Binding a charged, partly greasy surface on IscX

A site that mixes charged and hydrophobic side chains poses a chemical problem: covering the greasy parts also strips water from the charges, and that cost must be repaid. Here an antibody Fv faced such a site, formed by helices and loops of the Fe-S assembly protein IscX from Actinomycetes. All structures and effects on binding were computed from a model's assessment of the interface, not measured.

Target sequence: MRWTDIQQIAARLAAKHPDRAPLSVEFPEVRDLVIGLEGFSDDPARYNVRILESIQLAWSDRRNGSDASNGSGGKD

Starting Fv: VH: QVQLQQWGAGLLKPSETLSLTCAVYGGSFTGYHWSWIRQPPGKGLEWIGEIRQRGITTYNPSLKSRVTMSVDTSKNQFSLKVSSVTAADTAVYFCARTDSFTPAPDVWGKGTTVTVSS VL: QSVLTQPPSASGTPGQRVSISCSGSSSNIEGKEVWWYQQLPGTAPKLLIFDNDRRPSGVPDRFSGSKSGTSASLAISGLRSEDEADYYCAASGYSAFIVVFGTGTKVTVL

Computed backbone of the complex, before any changes:
């Protein structure tokens, strides 16, 4: 699972942290939570603020309901 | 293959508001970000801004006070408004696609010529 | 102010190699990705090079990119008349949310 696997990362964060409010989690903590996920296999330093924002927003969407319309657009 | 089609009023008077719309065909709207770039006649490219998921925006600091971008996810469209136009806003305006990792456009619309009269 | 400076023009005869520089600073080139765009007369820009040196599908391998320090370069080998266009570099600005375009280079085929 790599930094660009946004929907997969968001699903794992929602499952592991059901009591967190994703939009209140600051980007440095978003980064650290992603790195701490089981199956994360990317370079821990290969992030930017854009990917952290995208992960945070996708995590918020999954906590609030279905994401089938968003997650089905994945490549591969 | 994704295609961007853009439209809007091409002739404006000073102080009017420029309004352009871009529609996305042949590809996903969600999971991408959307940007606007302009090019004055005979001059280079100027990045205007980007609208991201949930309507989050970042604008060129030199234009920020006059620029508003929006999305309509139900129509796969995004829009640009530039208020209080002057002759300096005369340009070809391009809509473009960017993604969650890189801010640089990978797909461009064909451009809309906007002329601000005297 | 972040500025990506390119020479205003470059020229060559068919078959020659033309190189275009893109000079920036540590805030926009060093440690960051550079993109290149080709703009044929009267058309929209087209992505030519991404991530410093990678070509999208459909871009001929006679176009190549490189980056060293605060400078990037686009090279066109085997110059052809259809390569006559304006070329722009781009990079992120002081943040990953901001894009800066280079000043542009008009390539003329003699």
């Amino acid at each position: 699972m790599r930094w660009t696997d946004i929907q997969q990362i968001a699903a794992r964060l929602a499952a592991k942290h059901p009591d967190r409010a994703p939009l209140s989690v600051e980007f440095p903590e978003v980064r650290d939570l992603v790195i701490g996920l089981e199956g994360f296999s990317d370079d821990p330093a290969r992030y930017n603020v854009r990917i952290l924002e995208s992960i945070q927003l996708a995590w918020s969407d999954r906590r609030n309901g279905s994401d089938a319309s968003n997650g089905s657009g994945g490549k591969d | 293959q994704v295609q961007l089609q853009q439209w809007g009023a091409g002739l404006l008077k000073p102080s009017e508001t420029l309004s352009l719309t871009c529609a996305v065909y042949g590809g996903s709207f969600t999971g991408y970000h959307w940007s606007w770039i302009r090019q004055p006649p005979g001059k280079g490219l100027e990045w205007i801004g980007e609208i991201r998921q949930r309507g989050i925006t970042t604008y060129n600091p030199s234009l920020k006070s006059r620029v508003t971008m929006s999305v309509d996810t139900s129509k796969n469209q995004f829009s640009l408004k530039v208020s209080s136009v002057t002759a300096a806003d005369t340009a070809v305006y391009f809509c473009a696609r960017t993604d969650s990792f890189t801010p640089a456009p990978d797909v461009w619309g064909k451009g809309t010529t906007v002329t601000v009269s005297s | 102010q972040s500025v990506l400076t390119q020479p205003p023009s470059a020229s060559g005869t068919p078959g020659q190699r033309v190189s275009i520089s893109c000079s920036g600073s540590s805030s926009n080139i060093e440690g960051k990705e550079v993109w290149w765009y080709q703009q044929l007369p009267g058309t929209a820009p087209k992505l030519l090079i991404f991530d410093n040196d990678r070509r999208p599908s459909g871009v001929p391998d006679r176009f190549s990119g490189s980056k060293s320090g605060t400078s990037a370069s686009l090279a066109i080998s085997g110059l052809r008349s259809e390569d006559e266009a304006d070329y722009y570099c781009a990079a992120s600005g002081y943040s990953a949310f901001i894009v800066v375009f280079g000043t542009g280079t008009k390539v003329t085929v003699l």

Numbering runs sequentially along each chain, and binder residues are marked heavy or light. The starting model centred on target Arg50. Each variant was compared with the parent sequence, the best design up to that point.

Heavy Pro103Glu replaced a proline resting against target Arg50. This substitution was expected to lower affinity for the target. The variant had no reliable pose, so contacts could not explain why an acid beside an arginine did not help here.

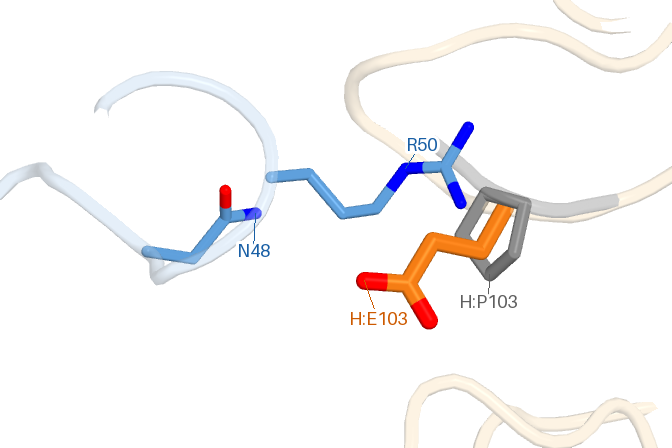
Heavy Pro103Glu is overlaid on the parent pose near target Asn48 and Arg50, with the old side chain gray, the new one orange and target residues blue. The close-ups each come from a single predicted structure, whose polar contacts are dashed; only those that persist from model to model count as bonds in the text.

Heavy Glu50Gln + Arg52His + Ser100Gln changed residues that had, respectively, paired with target Arg50, paired with target Glu53, and touched target Ile6 and Ile51. The set was expected to weaken the complex greatly. No dependable pose emerged. Lost charge pairing was a plausible cause, though no substitution was isolated.

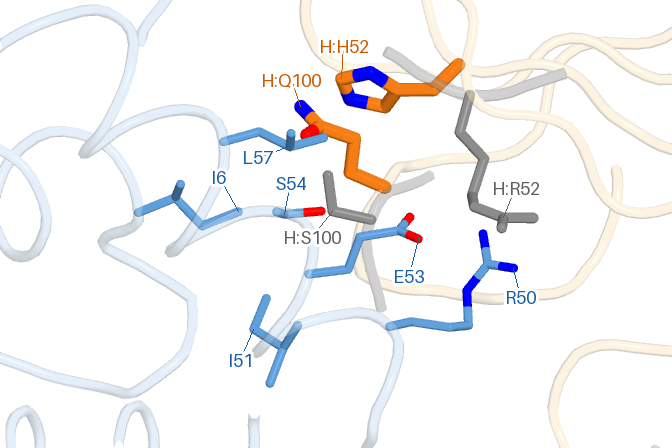
Heavy Ser100Gln and Arg52His are overlaid on the parent pose near target Ile6, Ile51 and Glu53.

Heavy His33Tyr + heavy Thr102Trp + light Phe97Tyr altered neighbours of target Arg50, the last of which also touched target Val49. With these made, predicted binding went down. The placement was uncertain, but larger side chains may have crowded the arginine.

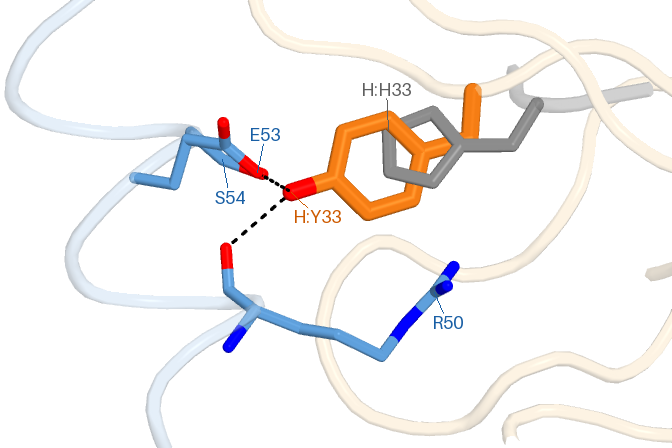
Heavy His33Tyr is shown with target Arg50, Glu53 and Ser54.

Heavy His33Leu + Arg54Tyr + Ser100Leu replaced residues lying against target Arg50, Leu57, and the Ile6 and Ile51 pair, respectively. The combination was expected to lower affinity. Without a settled pose, the cause remained open.

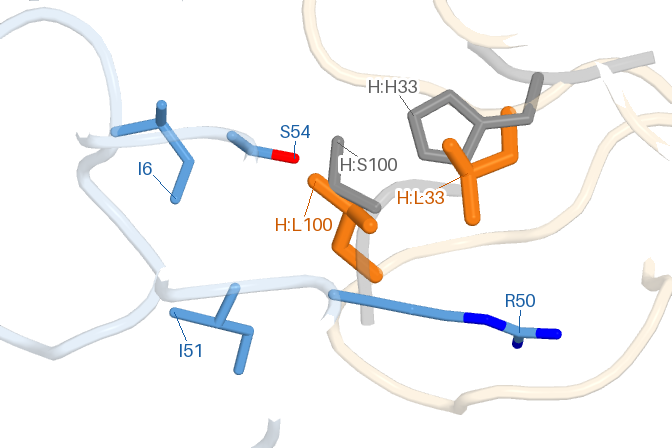
Heavy Ser100Leu and His33Leu are shown with target Ile6, Arg50 and Ile51.

In heavy Gly31Arg + Phe101Val + Pro103Trp, the glycine had no stable partner, the phenylalanine had touched and backbone-bonded to target Asn48, and the proline had met target Arg50. These substitutions were expected to weaken the complex greatly. The model could not place the variant reliably; a reshaped heavy CDR3 was one possible reason.

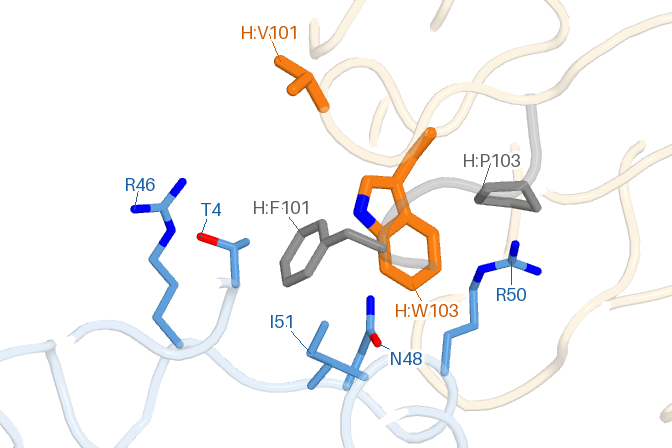
Heavy Phe101Val and Pro103Trp are overlaid on the parent pose near target Asn48, Arg50 and Ile51.

Heavy Phe101Asn changed only the ring that lay on target Asn48. With this substitution, predicted binding went down. No trustworthy pose resulted, but a small amide probably could not replace the ring's broad packing surface.

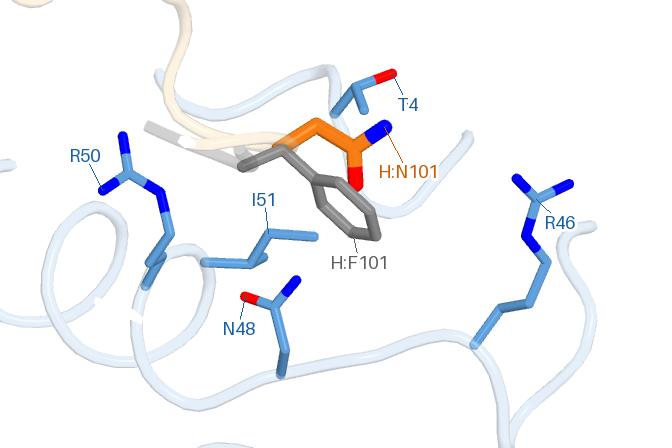
Heavy Phe101Asn is shown with target Thr4, Asn48 and Ile51.

Heavy Ser100Ile + heavy Pro103Glu + light Ala96Gly replaced the serine by target Ile6 and Ile51, the proline by target Arg50, and an alanine with no lasting contact. The set was expected to raise affinity greatly, and it became the parent sequence.

The pose shifted. Heavy Glu103 formed a salt bridge with target Arg50, while heavy Ile100 and light Gly96 made backbone hydrogen bonds to target Asn48 and Arg50, respectively. Heavy Phe101 moved its packing from target Asn48 to Thr4 and Ile6, heavy Asp99 lost its backbone bond to target Arg50, and light Arg54 came near target Arg46. Since heavy Pro103Glu alone had been unfavorable, the acid presumably needed its companions, or the shifted pose, to be useful.

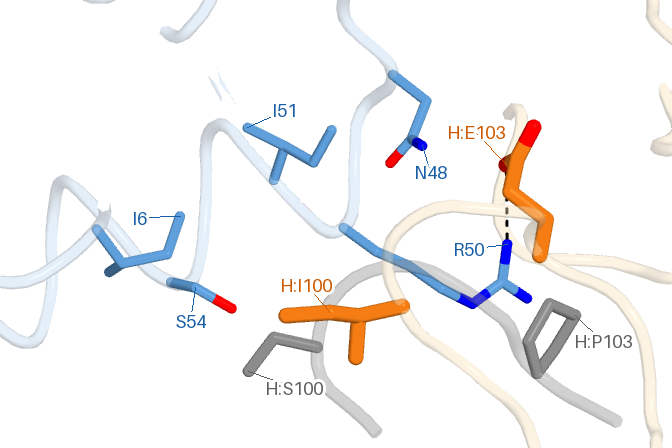
Heavy Ser100Ile and Pro103Glu are shown with target Ile6, Asn48, Arg50 and Ile51.

Heavy Thr30Gln + heavy Glu50Gln + light Phe97Asp changed a threonine without a steady partner, an acid paired with target Arg50, and a ring that now covered target Phe27, Val49, Arg50 and Glu53. The variant was expected to weaken the complex greatly. Its pose was unresolved, but it likely lost a salt bridge and put an acid near target Glu53.

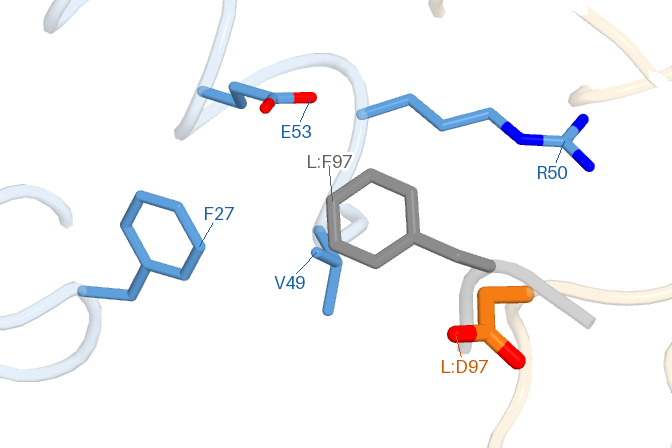
Light Phe97Asp is shown with target Phe27, Val49, Arg50 and Glu53.

Heavy Arg52Asp + light Ser92Gln replaced the salt-bridge partner of target Glu53 and a serine that grazed target Arg50. With both made, predicted binding fell steeply. No firm pose emerged. The charge reversal plausibly turned attraction into repulsion, although the glutamine may have contributed.

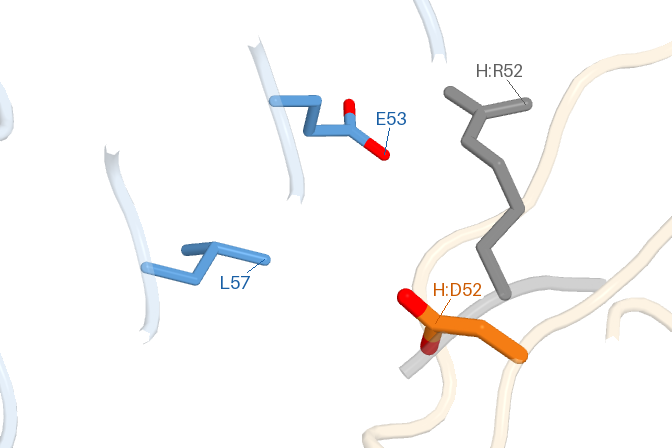
Heavy Arg52Asp is overlaid on the parent pose near target Glu53 and Leu57.

Heavy His33Glu replaced a histidine lying against target Arg50. It was expected to raise affinity and was carried forward. The glutamate formed a salt bridge with that arginine, against which heavy Ile100 now also rested. The new attraction apparently outweighed the nearby like charge of target Glu53.

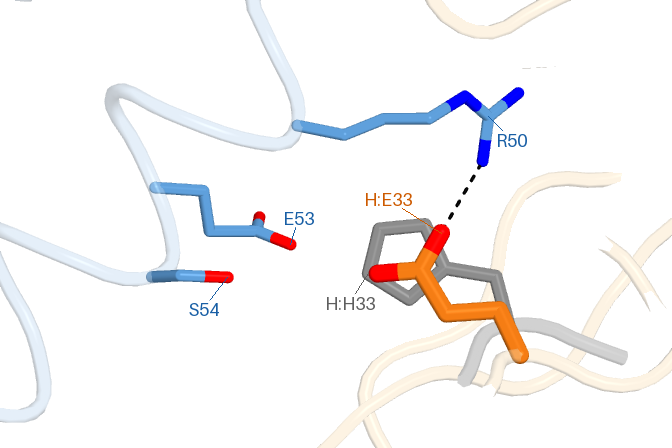
Heavy His33Glu is shown with target Arg50, Glu53 and Ser54.

Heavy Glu50Tyr + Arg52Val + Glu103Tyr replaced the charged partners of target Arg50 and Glu53, and an acid that in this parent touched target Asn48. The set was expected to weaken the complex greatly. The pose was indeterminate; neutral side chains probably left the target's charges poorly compensated.

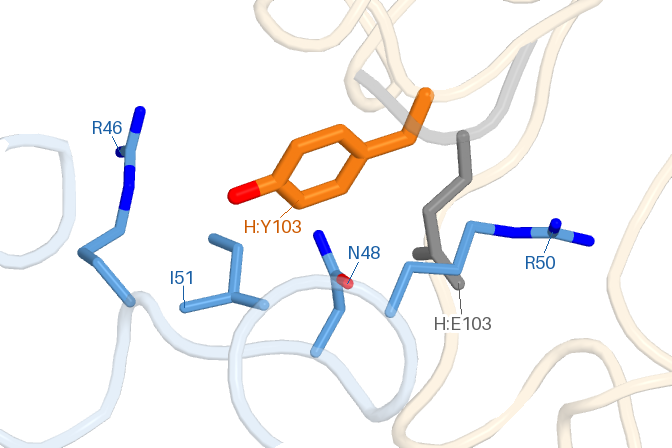
Heavy Glu103Tyr is overlaid on the parent pose near target Arg46, Asn48 and Arg50.

Heavy Pro105Leu + light Glu33Arg changed two residues with no consistent target contact. With these made, predicted binding went up, and both joined the parent sequence. Light Arg33 hydrogen-bonded to the backbone of target Ala45 and Tyr47, and heavy Ile100 gained contact with target Ile51. Arginine's long reach and donor groups suit a loop's carbonyls, which may explain the gain. Heavy Leu105 stayed off the target, but an indirect contribution remained possible.

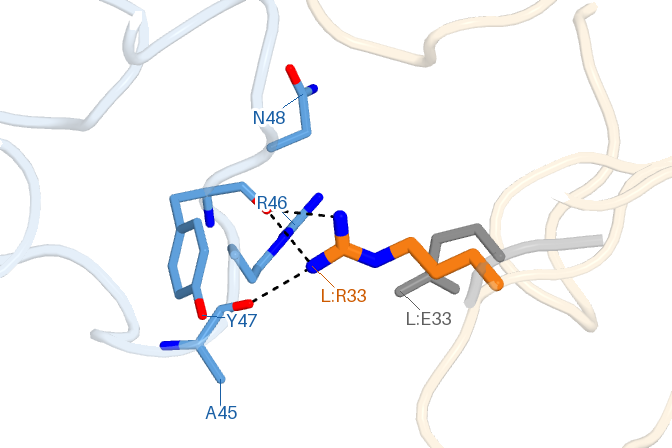
Light Glu33Arg is shown with target Ala45, Arg46, Tyr47 and Asn48.

Heavy Glu33Val + Phe101Asn replaced an acid bridging to target Arg50 and the ring covering target Thr4, Ile6 and Ile51. The pair was expected to lower affinity. The valine only brushed the arginine. The asparagine kept target Thr4 and the backbone bond to target Asn48 but reached neither isoleucine. Lost charge pairing and lost hydrophobic contact could both have mattered.

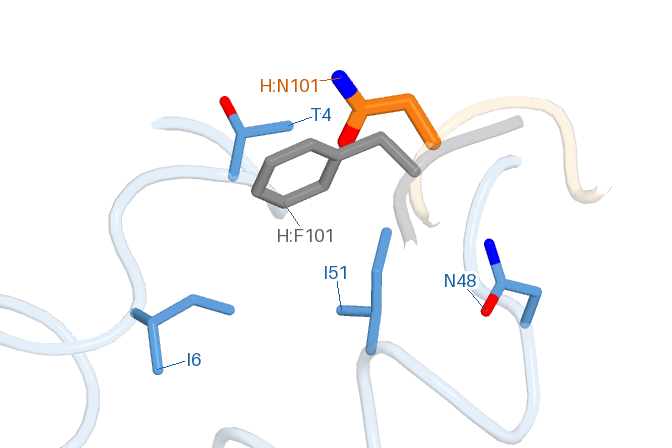
Heavy Phe101Asn is shown with target Thr4, Ile6, Asn48 and Ile51.

Heavy Gln53His + light Phe97Tyr changed a glutamine that hydrogen-bonded to target Ser54 and touched target Leu57, and the ring over target Phe27, Val49, Arg50 and Glu53. Together they were expected to weaken the complex greatly. The histidine lost the hydrogen bond, the tyrosine gained one to target Glu53 but left target Phe27, and heavy Ile100 came away from target Ile51. The new bond seemingly did not repay these losses.

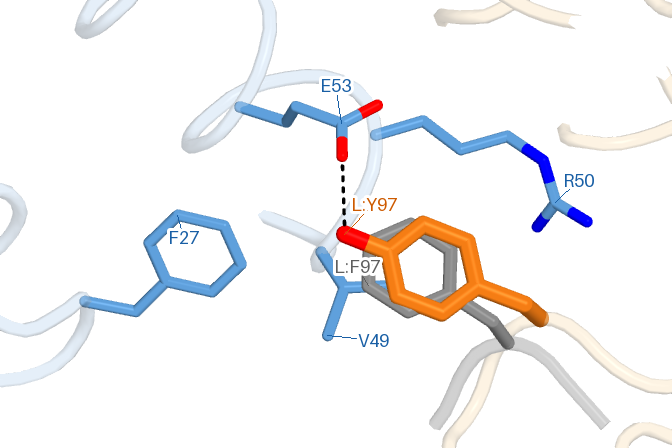
Light Phe97Tyr is shown with target Phe27, Val49, Arg50 and Glu53.

Heavy Glu33Tyr + Phe101Leu again changed the acid at target Arg50 and the ring over target Thr4, Ile6 and Ile51. With these made, predicted binding dropped sharply. The tyrosine lay against the arginine and hydrogen-bonded to target Ser54 but offered no salt bridge, and the leucine missed both isoleucines. Hydrophobicity without reach may be insufficient at heavy 101, though the two effects were not separated.

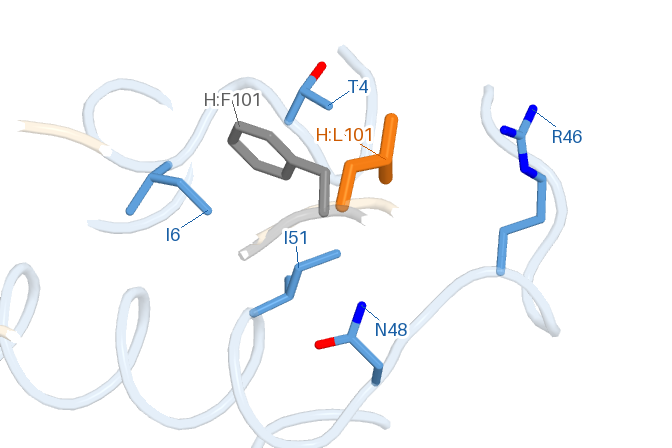
Heavy Phe101Leu is shown with target Thr4, Ile6, Asn48 and Ile51.

Light Arg54Glu reversed a positive charge near target Arg46. It was expected to leave affinity about the same, and the parent sequence was retained. The glutamate found no stable partner, suggesting that charge mattered little at this spot.

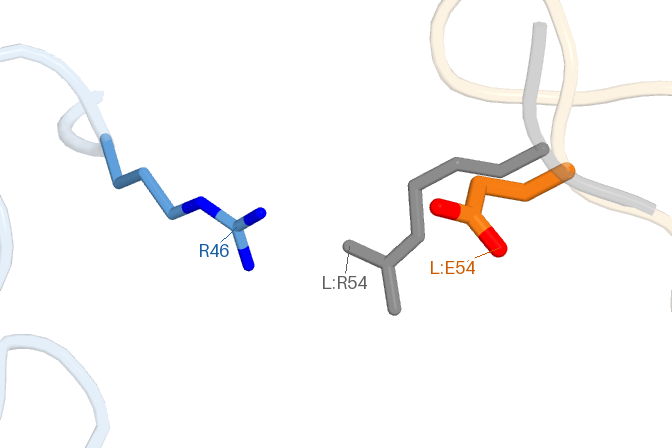
Light Arg54Glu is shown with target Arg46.

The best design overall carried heavy His33Glu + Ser100Ile + Pro103Glu + Pro105Leu and light Glu33Arg + Ala96Gly. Its interface was modelled with confidence, and it was predicted to bind far better than the start.

Final Fv: VH: QVQLQQWGAGLLKPSETLSLTCAVYGGSFTGYEWSWIRQPPGKGLEWIGEIRQRGITTYNPSLKSRVTMSVDTSKNQFSLKVSSVTAADTAVYFCARTDIFTEALDVWGKGTTVTVSS VL: QSVLTQPPSASGTPGQRVSISCSGSSSNIEGKRVWWYQQLPGTAPKLLIFDNDRRPSGVPDRFSGSKSGTSASLAISGLRSEDEADYYCAASGYSGFIVVFGTGTKVTVL

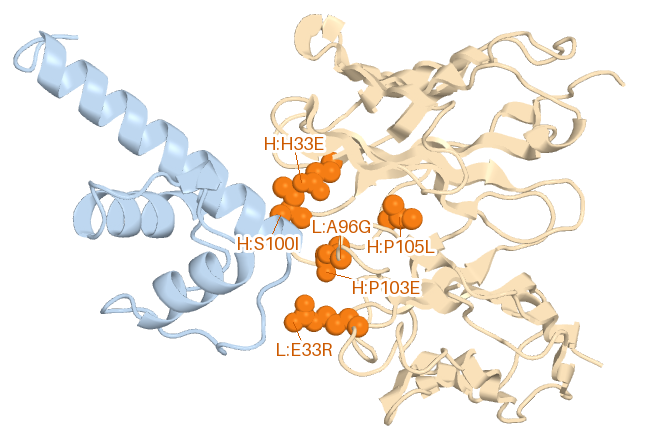
The final complex is shown with the target pale blue, the binder pale orange and side chains that differ from the start as orange spheres.

The predictions favored surrounding target Arg50 with glutamates at heavy 33, 50 and 103, the last only in the company of heavy Ile100 and light Gly96. They also favored heavy Arg52 opposite target Glu53, heavy Gln53 bonded to target Ser54, and light Arg33 reaching the backbone of target Ala45 and Tyr47.

For packing, they preferred heavy Ile100 against target Ile51, heavy Phe101 across target Ile6 and Ile51, and light Phe97 against target Phe27 and Val49. The changes to avoid, judged mostly from combined substitutions, were neutralizing or reversing the central paired charges, shrinking heavy Phe101, and making either phenylalanine more polar.